Mutating a nanobody against a ditrysian chemosensory protein

The target was a chemosensory protein, or possibly one domain of it, from Ditrysia, the group that includes most moths and butterflies. The site lay across helices and neighbouring loops, where charged and hydrophobic side chains sat close together.

Target sequence: MKFIIVLALVAVALARPDDSHYDSKYDDFNVDEIIGNERLLKAYAHCFIGDGKCTPEGNDFKKWIPESTASSCGKCTPKQKILVAKTIKAIQTKLPTEYETLNKQIDPEGKYGDDLQKFLSEFGN

Starting nanobody (VHH) sequence: DVQLVESGGGLVQPGGSLRLSCAASGFTSSIELMGWFRQAPGKEREFIGAIILDENFPFYAVSEKGRFTISRDNSKNTLYLQMNSLRPEDTAVYYCAAAEGVYLTDDDFDYWGQGTLVTVSS

All structures and binding effects described here were inferred by computation, and none was measured. Residues are numbered sequentially along each chain, without an antibody numbering scheme.

In the starting model, the binder's E32 in CDR1 and its D54 and E55 in CDR2 formed salt bridges with target R39. The aromatic residues of CDR2 lay against target E33, while CDR3 reached target A43, Y44 and K53. Each mutant was compared with the reference, meaning the best design up to that point, which was initially the starting nanobody.

The first mutant changed F to R at position 57 in CDR2, where the phenyl ring had rested on target E33, G36 and N37. The mutation was predicted to impair binding, and the complex could not be modelled reliably. Although arginine can pair with glutamate, its flexible chain was probably a poor substitute for a flat ring.

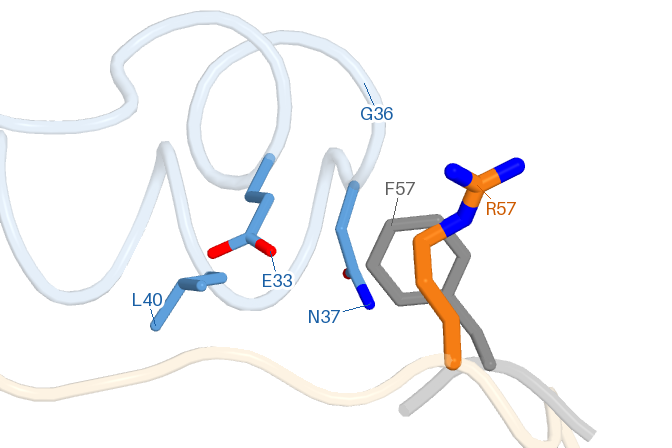
F to R at position 57, with the old side chain in gray, the new one in orange, and target E33, G36, N37 and L40 in blue. In every panel, a dashed line is a polar contact in that particular model; the text follows the consensus of the predictions, so the two can differ.

Next came I to V at position 52, a CDR2 residue that only grazed target N37 and R39. This was expected to hurt. No dependable pose emerged, and such faint original contacts did little to explain the result.

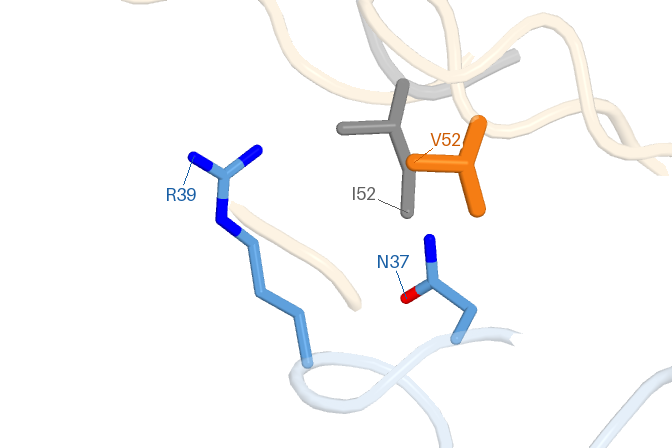
I to V at position 52, beside target N37 and R39.

Mutating F to L at position 57 put a branched aliphatic group in place of the ring that covered target E33, G36 and N37. Predicted binding was impaired, and the binder's placement was uncertain. Hydrophobicity alone seemed insufficient here, perhaps because a broad ring lies better over the backbone that a glycine leaves exposed.

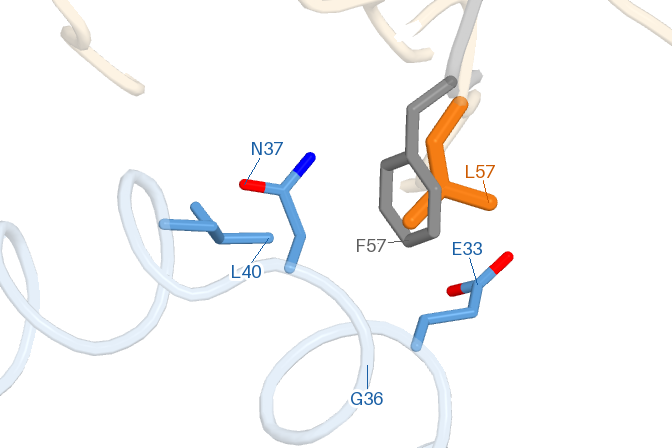
F to L at position 57, with target E33, G36, N37 and L40.

In CDR3, V to A at position 102 trimmed a side chain that leaned on target R39. The mutation was expected to hurt and gave no trustworthy complex. Alanine may have been too small to supply the packing of valine.

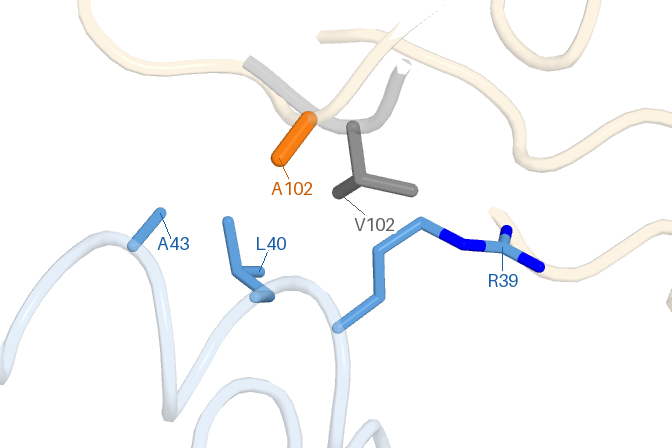
V to A at position 102, near target R39, L40 and A43.

The mutation E to I at position 55 replaced a CDR2 glutamate that hydrogen-bonded to target N37 and formed a salt bridge with R39. It was predicted to impair binding. The new contacts could not be established, but an isoleucine side chain can make neither polar interaction, which was the likely cost.

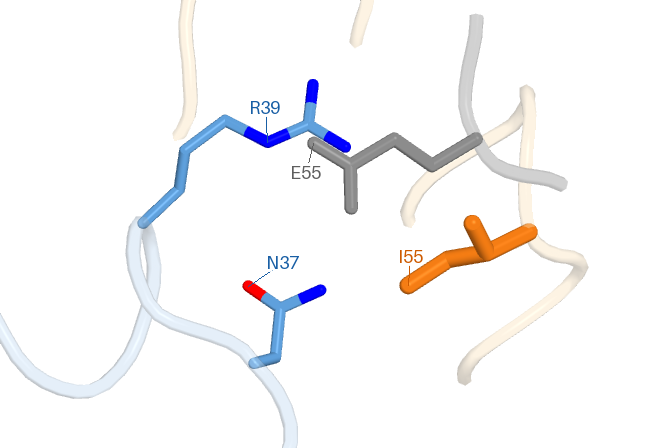
E to I at position 55, with target N37 and R39.

Changing E to D at position 55 kept the charge facing target N37 and R39 on a chain one methylene shorter. Binding was again predicted to suffer, with no reliable pose. Together, the two substitutions suggested that this position needed reach as well as charge.

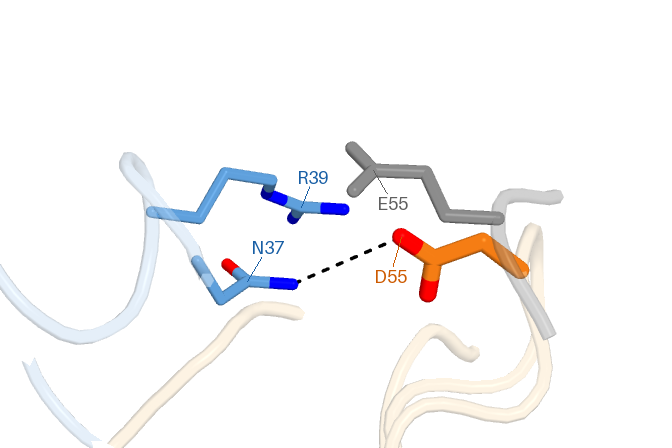
E to D at position 55, with target N37 and R39.

In CDR3, D to E at position 107 lengthened an acidic residue that lay against target K53 and formed a salt bridge with it. This was predicted to improve binding, and the mutant became the reference. E107 kept both interactions, while the binder's L104 lost contact with target T55. The longer chain may have met the lysine more comfortably, although the contacts showed no obvious gain.

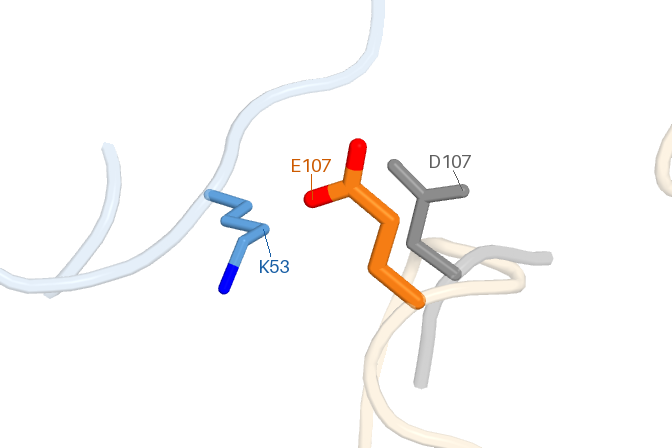
D to E at position 107, beside target K53.

With E107 in place, T to Q at position 105 altered a CDR3 residue that sat against target K53 and C54. The mutation was expected to hurt badly. The binder could not be placed with confidence, possibly because the longer glutamine did not fit where a compact threonine had approached the target loop.

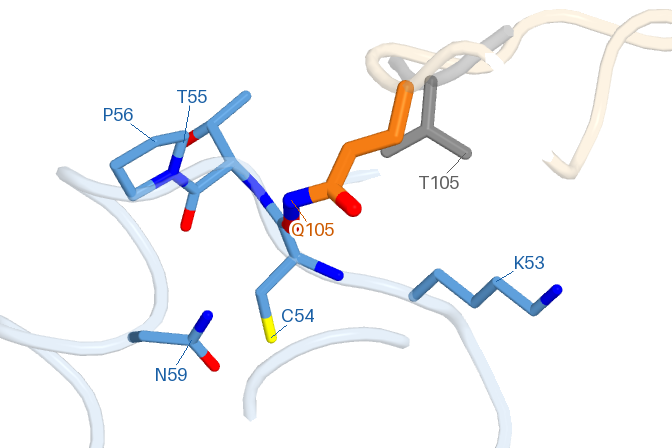
T to Q at position 105, with target K53, C54, T55, P56 and N59.

The following mutant carried V to W at position 102, where the reference valine touched target R39 and L40. Predicted binding was severely impaired, and no credible pose was found. The bulky indole probably exceeded the available space.

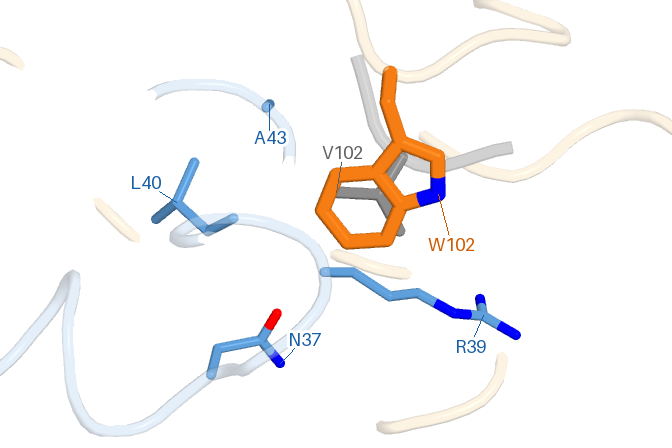
V to W at position 102, among target N37, R39, L40 and A43.

The mutation V to T at position 102 preserved the branched shape next to target R39 and L40 but exchanged a methyl for a hydroxyl. It too was predicted to impair binding greatly, leaving the pose unresolved. Taken with alanine and tryptophan, it implied a need for a side chain both nonpolar and close to valine in size.

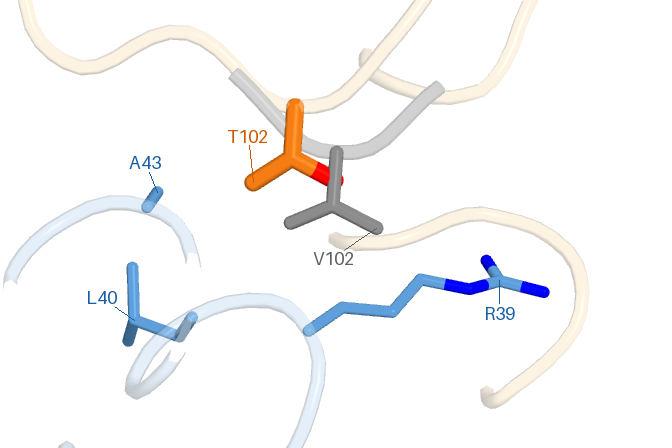
V to T at position 102, near target R39, L40 and A43.

In CDR2, F to Y at position 59 added a hydroxyl to the ring lying on target E33 and L40. Expected binding was essentially unchanged, so the reference kept F59. Tyrosine touched the same residues, and its hydroxyl apparently added nothing useful.

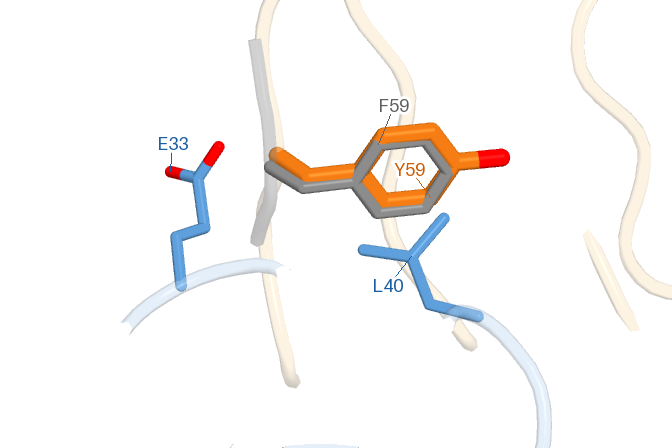
F to Y at position 59, with target E33 and L40.

The same exchange, F to Y at position 57, modified the ring over target E33, G36 and N37. It was predicted to improve binding greatly, and Y57 joined E107 in the reference. The tyrosine retained the packing and gained a hydrogen bond to the backbone of target E33. Unlike arginine or leucine, it preserved the aromatic face, which the new bond plausibly anchored.

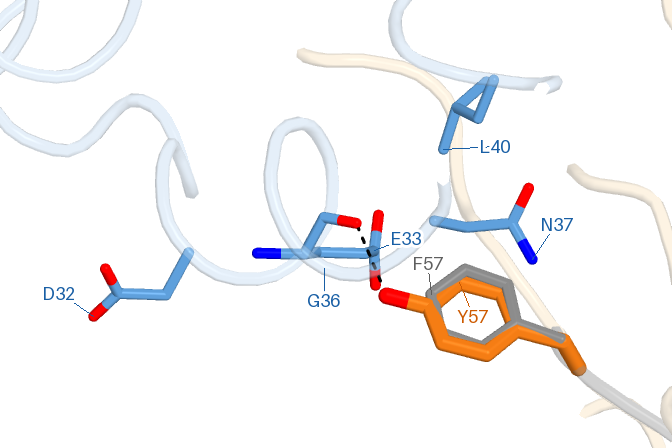
F to Y at position 57, with the old binder laid onto the new pose beside target D32, E33, G36, N37 and L40.

In CDR1, E to G at position 32 removed a side chain that formed a salt bridge with target R39. This was expected to hurt considerably, and the modelling did not settle on a convincing complex. Loss of the charge pair was a likely cause, perhaps compounded by the flexibility of glycine.

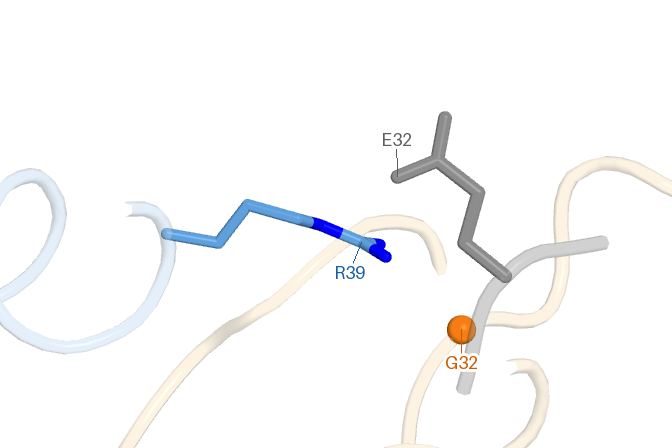
E to G at position 32, beside target R39.

Mutating L to W at position 104 enlarged the CDR3 residue resting on target A43 and Y44. A large impairment of binding was predicted. Without a reliable pose the cause remained uncertain, but tryptophan may have crowded a surface that accommodated leucine.

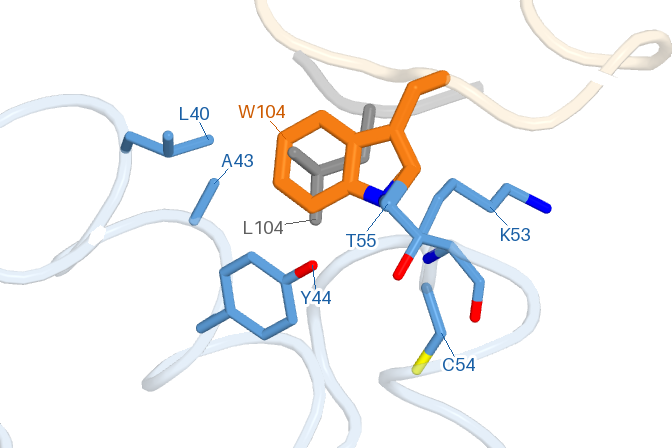
L to W at position 104, with nearby target residues including L40, A43, Y44 and K53.

The mutation P to A at position 58 fell between the aromatic residues of CDR2, at a proline that scarcely reached target E33. It was expected neither to help nor to hurt and was not carried forward. Alanine made similarly marginal contact, suggesting that the proline ring mattered little.

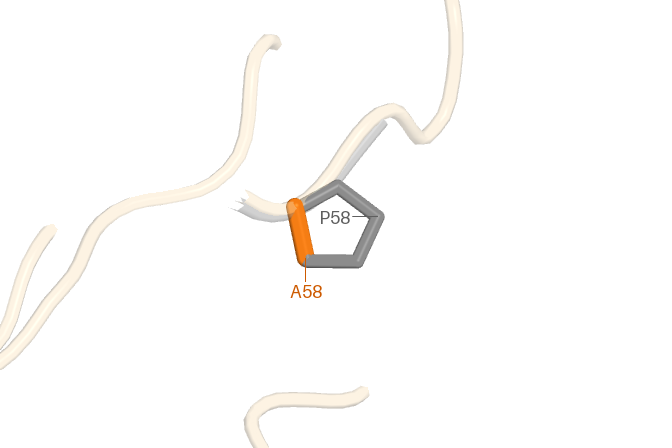
P to A at position 58, with no target residue close enough to be drawn.

In CDR3, F to Y at position 109 changed a residue with no persistent target contact. The mutation was expected to help, and it entered the reference. Y109 also lacked steady contact, so the interface did not explain the gain, though an effect on loop conformation was possible.

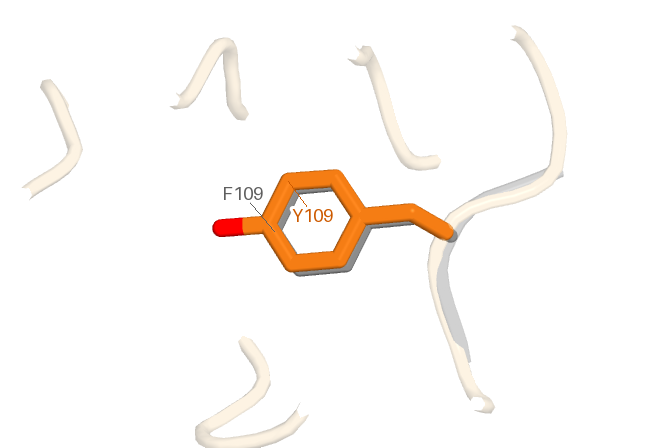
F to Y at position 109, with no target residue close enough to be drawn.

The best design overall combined F to Y at position 57, D to E at position 107 and F to Y at position 109. Together these were predicted to improve binding greatly over the starting nanobody, and the interface was modelled with confidence.

Final sequence: DVQLVESGGGLVQPGGSLRLSCAASGFTSSIELMGWFRQAPGKEREFIGAIILDENYPFYAVSEKGRFTISRDNSKNTLYLQMNSLRPEDTAVYYCAAAEGVYLTDEDYDYWGQGTLVTVSS

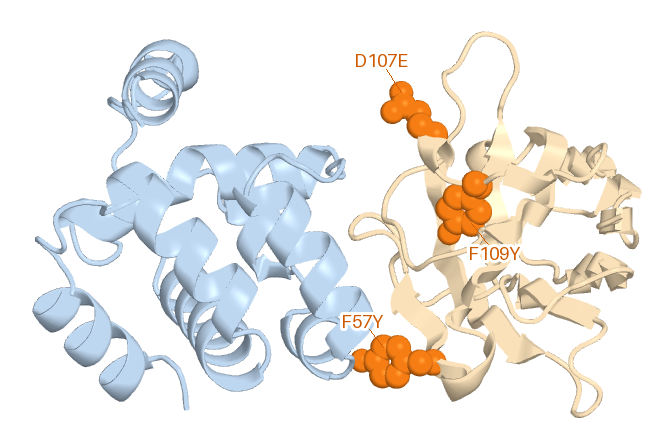
The whole final complex, with the target in pale blue, the binder in pale orange and the side chains that differ from the start as orange spheres.

The predictions favored a binder that met the site's basic residues with acidic side chains: E32, D54 and E55 around target R39, and E107 and D108 at target K53. Glutamate was preferred to aspartate at both 55 and 107. Over target E33, G36 and N37, they favored an aromatic ring at binder position 57, especially a tyrosine able to hydrogen-bond to the target backbone, whereas position 59 accepted either phenylalanine or tyrosine. The framework also took part, with a backbone hydrogen bond from Y60 to target E33 and with V62 against target F29 and E57, although neither position was varied.

In CDR3, the models preferred moderately sized side chains, namely nonpolar V102 and L104 and compact T105. The changes to avoid, on these predictions, were added bulk at 102, 104 or 105, a smaller or polar residue at 102, shortening of I52, loss of the ring at 57, and removal of the acids at 32 or 55.